Designing a minibinder for a Myxococcota four-helix bundle

The target is a four-helix bundle protein from Myxococcota, or possibly one domain of it, with this sequence: MENQKPGPGPGSYSVAGTGTPTGAEQILFDHEKLEVYVVAREFLEMTYPFLRRKMSRSLREQFERASLSIVANIAEGAGKTSRADKQRLYEIGRGSTTETAALLDAMRSREAIAVEEYQRARSLLIRVKQMLSRLSGPPRST

Its binding site is a helical surface where hydrophobic side chains lie among charged ones. The starting design is a 66-residue minibinder: SKEDEIREARDQIIEALELIDFLRKRRRDRGDDGDSDDFVTKTIKKLIKAAGEQIARLIELLAAAS

Predicted complex (target, then binder):
């Protein structure tokens, strides 16, 4: 009878099926530093036509500002040398993804964009948010 | 490794330049040609700064490799 291995406690990592080496986490981090850039650019390219749809000026301007903030903070974070500065900027970028998602939902609710293009754009945005969450480190509430 | 760092800097420069190119085309397509305070112009300026920082990093990495 195989017994259960000790599980991770609070504040520790769980790397099921792959072991626990720090090298694996670094490889994922290095890959996602570039991948987040690429996916955020794809999001901007996909959603550029949305800015021409019928909607309020306020919704259009908020969406443009929030979506551009995502790539601005990714680029600025990539340029920092300090890990703490990188994490702070990636966290700001993550906040911008949350704001952009709410605005994308508003566009869908007002039927400014079709369901299929909404689903594709939202899928890219979820991927960006997940990568920024990992790049900014685990959430630590005060 | 140093080679990995050189590749990373290069790839991030390329991505920043592609974003700048896309945003300049987007700005031109809208017909906004002189409003320095718009969101697109501010973002382009931030991307230019970020690319410059990576170019400086790349130069230092290449100098250390010589």
């Amino acid at each position: 009878m195989e017994n259960q291995k000790p599980g991770p406690g609070p504040g520790s990592y769980s790397v099921a099926g792959t072991g626990t080496p720090t090298g694996a986490e670094q490889i994922l981090f290095d890959h996602e530093k570039l991948e987040v850039y690429v996916v955020a650019r794809e999001f901007l390219e996909m959603t550029y036509p949305f800015l021409r749809r019928k909607m309020s000026r306020s919704l259009r301007e908020q969406f443009e500002r929030a979506s551009l903030s995502i790539v601005a903070n990714i680029a600025e974070g990539a340029g920092k040398t300090s890990r703490a500065d990188k994490q702070r900027l990636y966290e700001i970028g993550r906040g911008s993804t949350t704001e952009t998602a709410a605005l994308l939902d508003a566009m869908r609710s007002r039927e400014a964009i079709a369901v299929e293009e909404y689903q594709r754009a939202r899928s890219l945005l979820i991927r960006v948010k997940q990568m920024l969450s990992r790049l900014s480190g685990p959430p630590r509430s005060t | 490794s140093k080679e990995d760092e050189i590749r990373e800097a290069r790839d991030q420069i390329i991505e920043a330049l592609e974003l700048i190119d896309f945003l300049r085309k987007r700005r031109r397509d809208r017909g906004d040609d002189g409003d320095s305070d718009d969101f697109v112009t501010k973002t382009i300026k931030k991307l230019i700064k970020a690319a410059g920082e990576q170019i400086a990093r790349l130069i230092e990495l290449l100098a250390a490799a010589s």

The target offers Leu34, Tyr37, Val38, Leu44, Tyr48, Leu68, Val71 and Ala75 for packing, while its Lys33, Arg41, Arg52, Glu64 and Arg65 supply charge. The binder meets this surface with its first and second helices. Each candidate is made from the running best, initially the starting design, and compared with it. Every structure, gain, loss and tie described here is computed rather than measured.

In deciding what to keep, should we expect Glu8Ser to bind worse than the running best? No, it should bind about the same. Glu8, in the binder's first helix, forms a salt bridge with target Lys33, whereas the short serine finds no lasting partner. Binder Glu53 gains contact with target Gly79. The bridge seems dispensable, but the replacement is not kept.

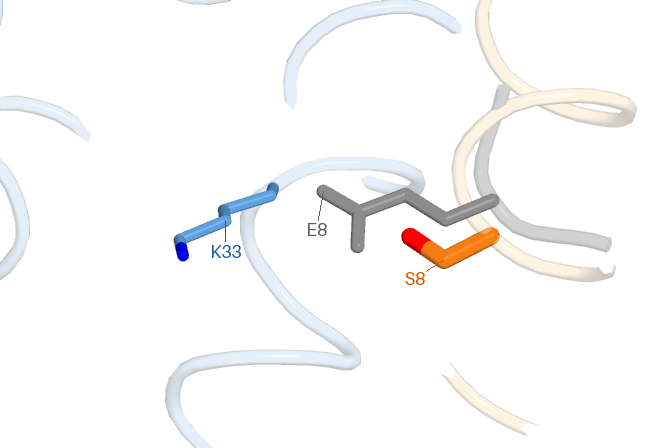
Glu8Ser beside target Lys33, with the old side chain in gray, the new one in orange and the target in blue. Each close-up shows one of several predicted models, with close polar atoms joined by dashes; some don't hold up in repeat predictions, and the text doesn't count them.

What is the verdict on Leu19Trp with Arg30Ala: a help, a hindrance or neither? A predicted hindrance, so both are dropped. In the first helix, Leu19 rests against target Tyr37, Arg41 and Val71, and tryptophan additionally reaches Ala40 and Leu44. Further along, Ala30 gives up arginine's salt bridge to target Glu64 and only grazes Tyr48 and Arg52. Binder Glu15 also loses touch with target Val38. Either the added bulk or the missing bridge could be responsible.

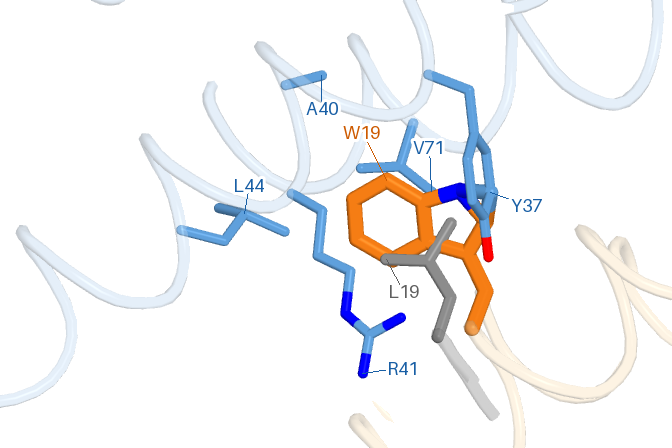
Leu19Trp among target Tyr37, Ala40, Arg41, Leu44 and Val71.

Is Glu8Ala with Leu19Gln worth synthesizing for tighter binding? No, it is predicted to bind far worse. The candidate cannot be placed reliably on the target, so its contacts are unknown. Since serine is tolerated at binder position 8, suspicion falls on putting a polar amide into leucine's hydrophobic seat, although this pair does not separate the effects.

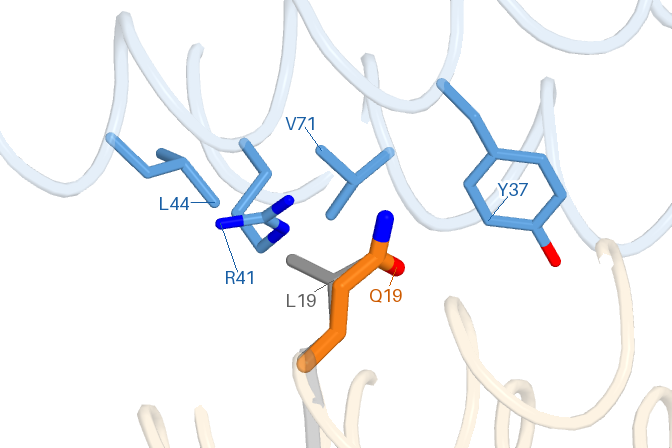
Leu19Gln laid onto the earlier design's pose, with target Tyr37, Arg41, Leu44 and Val71.

Is the binder worse than the running best after Leu19Phe alone? Yes, its predicted binding is far worse. The ring keeps contact with target Arg41 and Val71 but trades Tyr37 for Leu44, and binder Gln12 also loses target Tyr37. Being hydrophobic is apparently not enough here: a branched leucine seems to fit where a larger, flat ring does not.

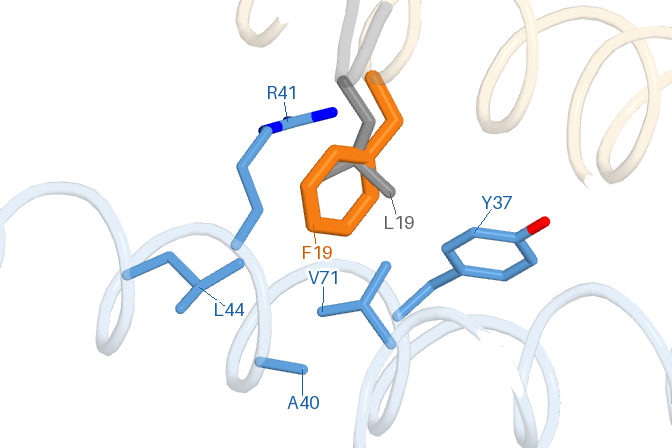
Leu19Phe with target Tyr37, Ala40, Arg41, Leu44 and Val71.

Should we expect Leu23Val with Val40Trp to bind worse than the running best? Yes, far worse in the prediction. Binder Leu23, in the first helix, lies against target Leu68, while binder Val40, in the second, only brushes target Glu64 and Leu68. No dependable arrangement emerges for the candidate. Shortening one side chain may leave a gap and enlarging the other may cause crowding, but neither is tested alone.

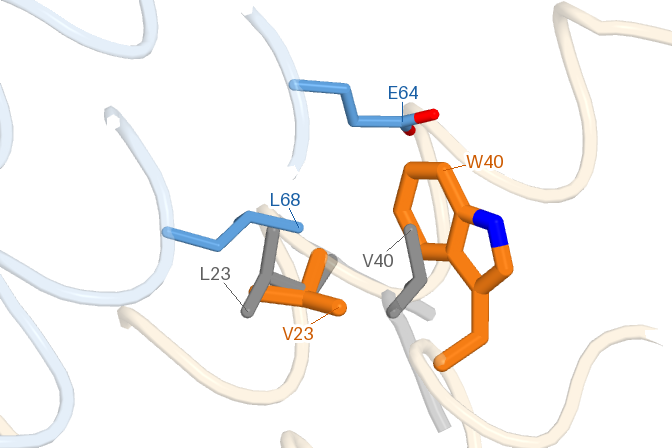
Val40Trp and Leu23Val laid onto the earlier design's pose, near target Glu64 and Leu68.

Does Asp11Phe help binding, hinder it or do neither? It is predicted to be a large hindrance. Asp11, in the binder's first helix, sits against target Leu34, which might seem a natural partner for phenylalanine. Yet the ring makes no stable contact, and the binder adopts a different pose. A hydrophobic neighbor does not guarantee a place for a large ring.

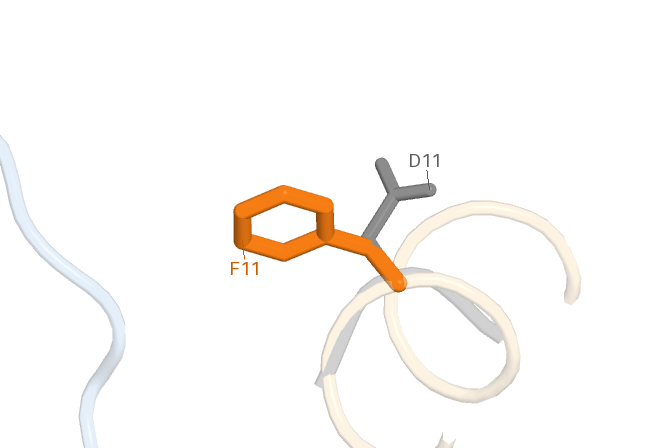
Asp11Phe with the old binder laid onto the new pose and no target residue near enough to draw.

Would Glu15Leu be worth making if the goal is tighter binding? No, it is expected to bind far worse. Glu15, in the first helix, lies against target Tyr37 and Val38 and forms a salt bridge with Arg41. Leucine touches target Tyr37 and Ala75 as the binder shifts. Despite some new contacts, binder Glu8, Asp11 and Gln12 all lose their original partners, suggesting that the glutamate helps hold the helix in register.

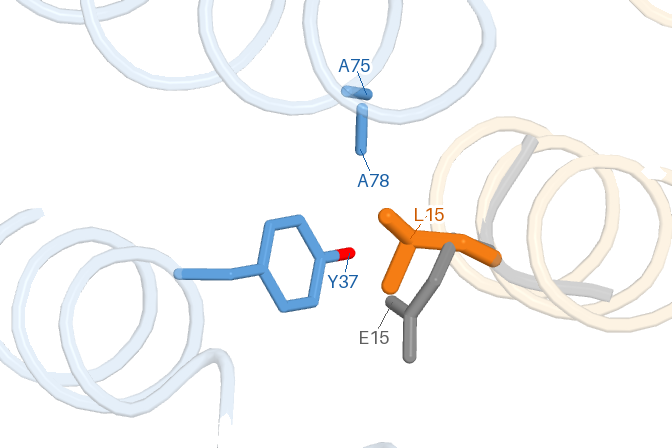
Glu15Leu with the old binder laid onto the new pose, beside target Tyr37, Ala75 and Ala78.

Does Leu19Tyr with Phe39Tyr make a worse binder than the running best? Yes, a far worse one by prediction. Leu19 meets the patch around target Val71, and Phe39, in the binder's second helix, leans on target Arg65 and Leu68. The candidate has no trustworthy placement from which to read new contacts. The result fits the other rings tried at position 19, though the added hydroxyl at 39 may contribute.

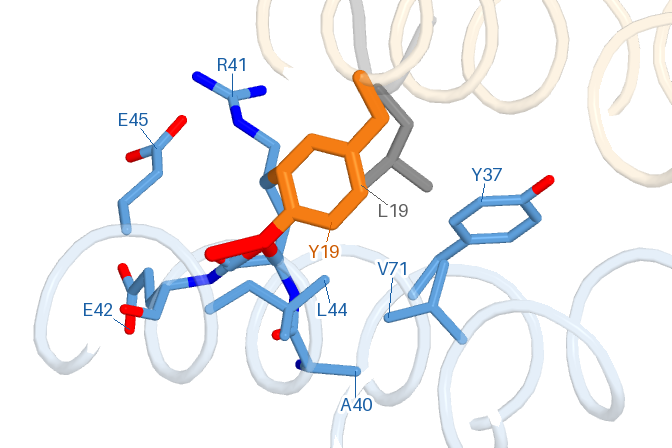
Leu19Tyr among target residues including Tyr37, Arg41, Leu44 and Val71.

As we choose designs to keep, should Glu8Asn with Ala51Val bind worse than the running best? No, predicted binding is about the same, and neither is kept. Asn8 exchanges the bridge to target Lys33 for a hydrogen bond to the backbone of target Asp30. Position 51, in the second helix, has no persistent contact as alanine or valine. Binder Ala16 and Glu53 pick up target Tyr37 and Gly79, respectively, without evident benefit.

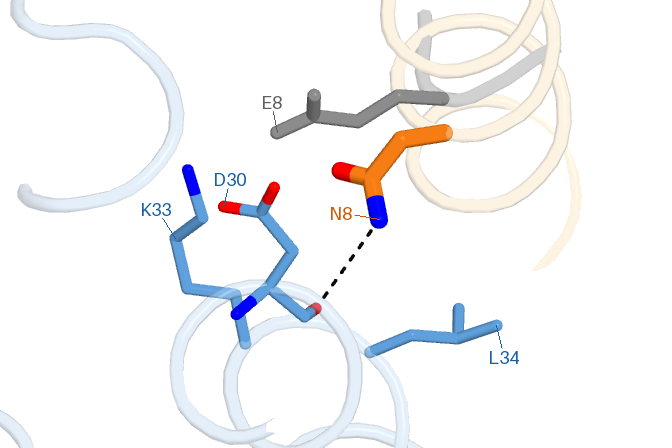
Glu8Asn near target Asp30, Lys33 and Leu34.

What is the verdict on Glu8Lys with Phe22Tyr: help, hindrance or neither? Neither, in the prediction, so the running best stands. Lys8 forms a salt bridge with target Asp30 in place of the one to Lys33. In the first helix, Phe22 covers target Leu44, Glu45 and Tyr48; tyrosine keeps the first two and hydrogen-bonds to the Leu44 backbone. Binder Gln54 gains packing against target Gly79, while binder Glu15 loses target Val38. These exchanges may simply balance.

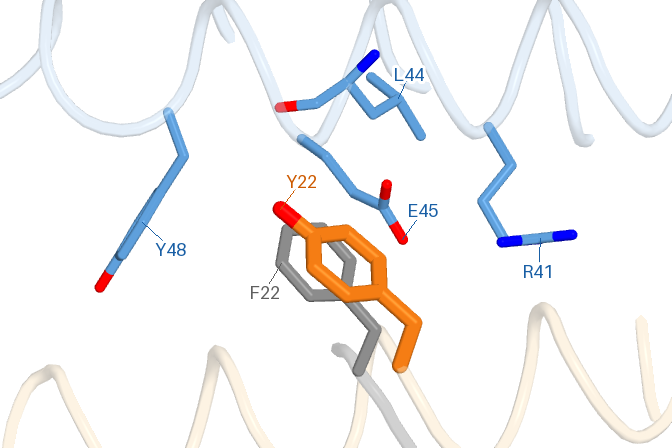
Phe22Tyr with target Arg41, Leu44, Glu45 and Tyr48.

Is Phe39Leu worth synthesizing for a tighter hold? No, its computed binding is far worse. Phenylalanine spans target Arg65 and Leu68, but leucine reaches only Arg65. The binder shifts, and its Leu19 comes away from target Tyr37. The broad ring may act as a prop whose loss is felt across the interface.

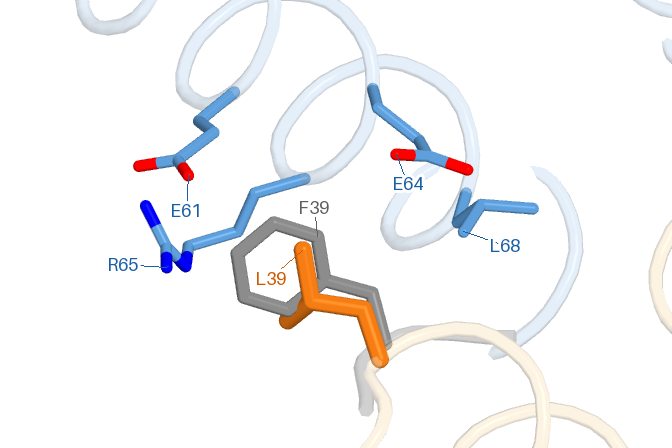
Phe39Leu beside target Glu61, Glu64, Arg65 and Leu68.

Is the binder worse after Asp29Asn with Lys46Glu? Yes, it is predicted to bind far worse than the running best. Asp29, in the first helix, only skims target Tyr48 and Arg52, and Lys46, in the second, hardly meets target Ala72. With no reliable pose for the candidate, contacts do not explain the loss. Repulsion between binder Glu46 and nearby target Glu76 is one possibility.

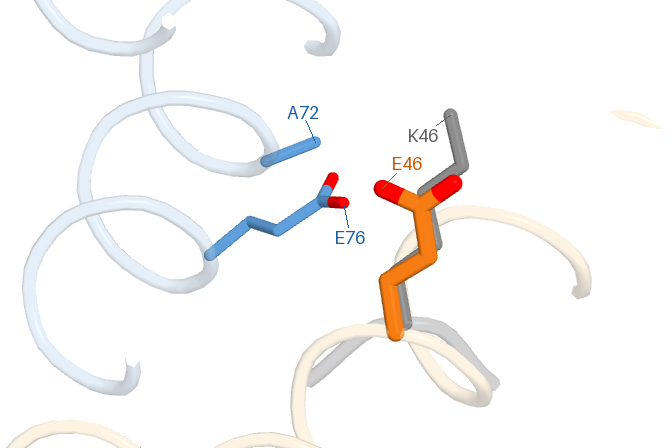
Lys46Glu laid onto the earlier design's pose, near target Ala72 and Glu76.

Should we expect Glu18Lys to bind worse than the running best? No, it is predicted to bind better, and it becomes the running best. Glu18, in the first helix, forms a salt bridge with target Arg41. Lysine instead lies against that arginine, bringing positive charges together, and binder Asp37 comes near the likewise negative target Glu64. Lysine's long hydrocarbon stem may offer useful packing, but the contacts do not readily explain the gain.

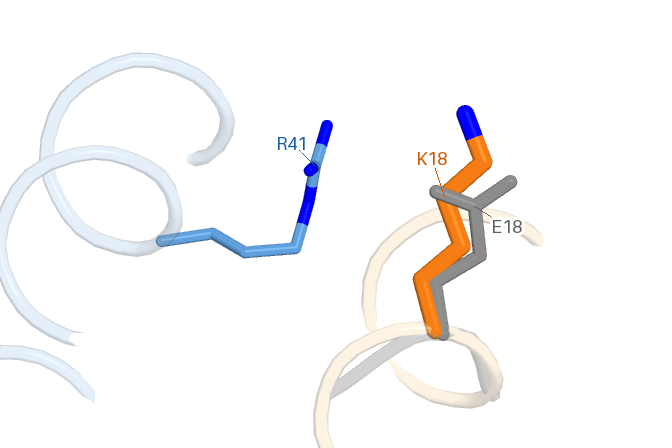
Glu18Lys beside target Arg41.

With Lys18 in place, is Asp11Glu a help, a hindrance or neither? Neither, really, as predicted binding holds level and the running best is unchanged. Glutamate keeps the negative charge and the contact with target Leu34, so a little extra length seems tolerated. Binder Asp37 no longer sits close to target Glu64, to no apparent advantage.

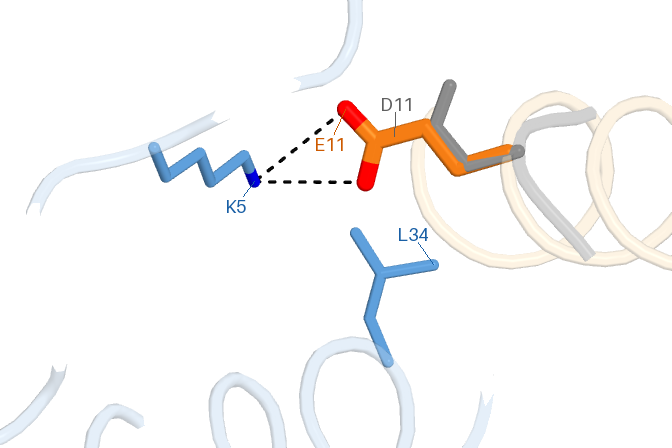
Asp11Glu with target Lys5 and Leu34.

Is Asp11Glu with Arg26Gln worth synthesizing for tighter binding? Yes, likely so: it is predicted to bind better, and both replacements join Lys18 in the running best. Glu11 again touches target Leu34. Arg26, in the first helix, lies against target Tyr48 and Glu64, hydrogen-bonding to the former's backbone and forming a salt bridge with the latter. Glutamine gives up those bonds, stays against Tyr48 and hydrogen-bonds to target Arg52. Binder Leu23 also gains target Leu44, and binder Phe39 gains target Glu64. Because Asp11Glu alone is neutral, Arg26Gln probably drives the gain, perhaps because an uncharged amide suits the surroundings of target Arg52 better than another arginine does.

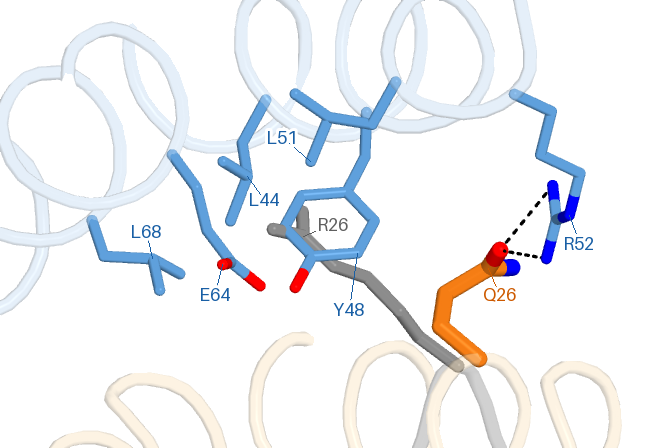
Arg26Gln among target residues including Leu44, Tyr48, Arg52 and Glu64.

Does Glu15Ala leave the binder worse than the running best? Yes, it is predicted to bind worse and is dropped. Alanine still touches target Tyr37 but loses Val38 and the salt bridge to Arg41. Binder Leu23 loses target Leu44, and binder Glu8 approaches the like-charged target Asp30. Together with Glu15Leu, this suggests that glutamate's reach and charge matter here.

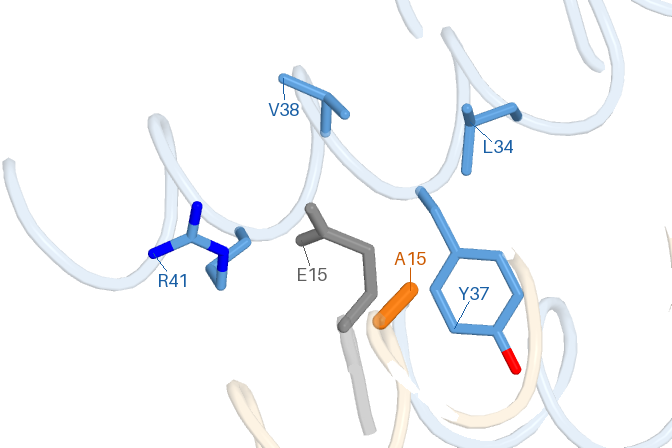
Glu15Ala with target Leu34, Tyr37, Val38 and Arg41.

When deciding what to keep, should we expect Lys46Arg with Gln54Arg to bind worse than the running best? No, predicted binding is about the same, and neither is kept. Both second-helix positions have only glancing contacts beforehand. Arg46 settles against target Ala72 and forms a salt bridge with Glu76, Arg54 meets target Gly79, and binder Gln12 gains target Ala78. These extra contacts, seemingly at the rim, bring no clear gain.

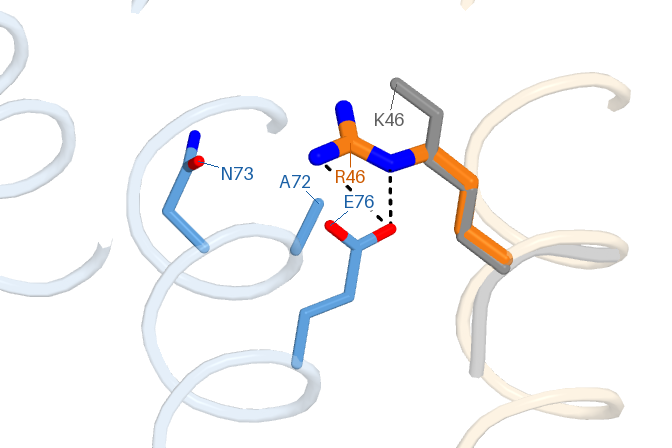
Lys46Arg near target Ala72, Asn73 and Glu76.

The overall best carries Asp11Glu, Glu18Lys and Arg26Gln and is predicted to bind far better than the start, with a confidently modelled interface. Its sequence is: SKEDEIREAREQIIEALKLIDFLRKQRRDRGDDGDSDDFVTKTIKKLIKAAGEQIARLIELLAAAS

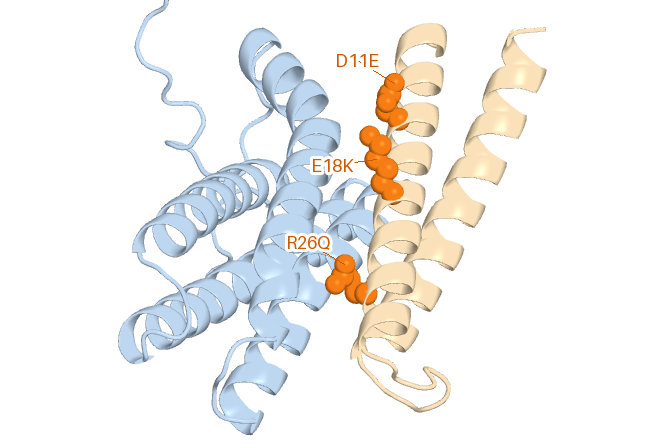
The whole final complex, with the target in pale blue, the binder in pale orange and side chains that differ from the start as orange spheres.

So what does this target want from a binder? The predictions favor a closely fitted core: leucine at binder position 19 against target Tyr37, Arg41 and Val71, glutamate at 15 bridging to target Arg41, and phenylalanine at 39 against target Arg65. The best design also keeps Leu23 against target Leu44 and Leu68, Arg30 paired with target Glu64, and a ring at 22 over target Leu44, although none of these positions is tested alone.

Around that core, the predictions favor lysine over glutamate at binder position 18 and glutamine over arginine at 26, even though each gives up a salt bridge. Either acidic residue serves at 11, and position 8 accepts varied polar side chains. They argue against rings at 11 or 19, leucine or alanine at 15, and shrinking 39 to leucine. Less certainly, since the evidence comes from paired replacements, they also disfavor a polar residue at 19, a bulky one at 40 and a negative charge at 46.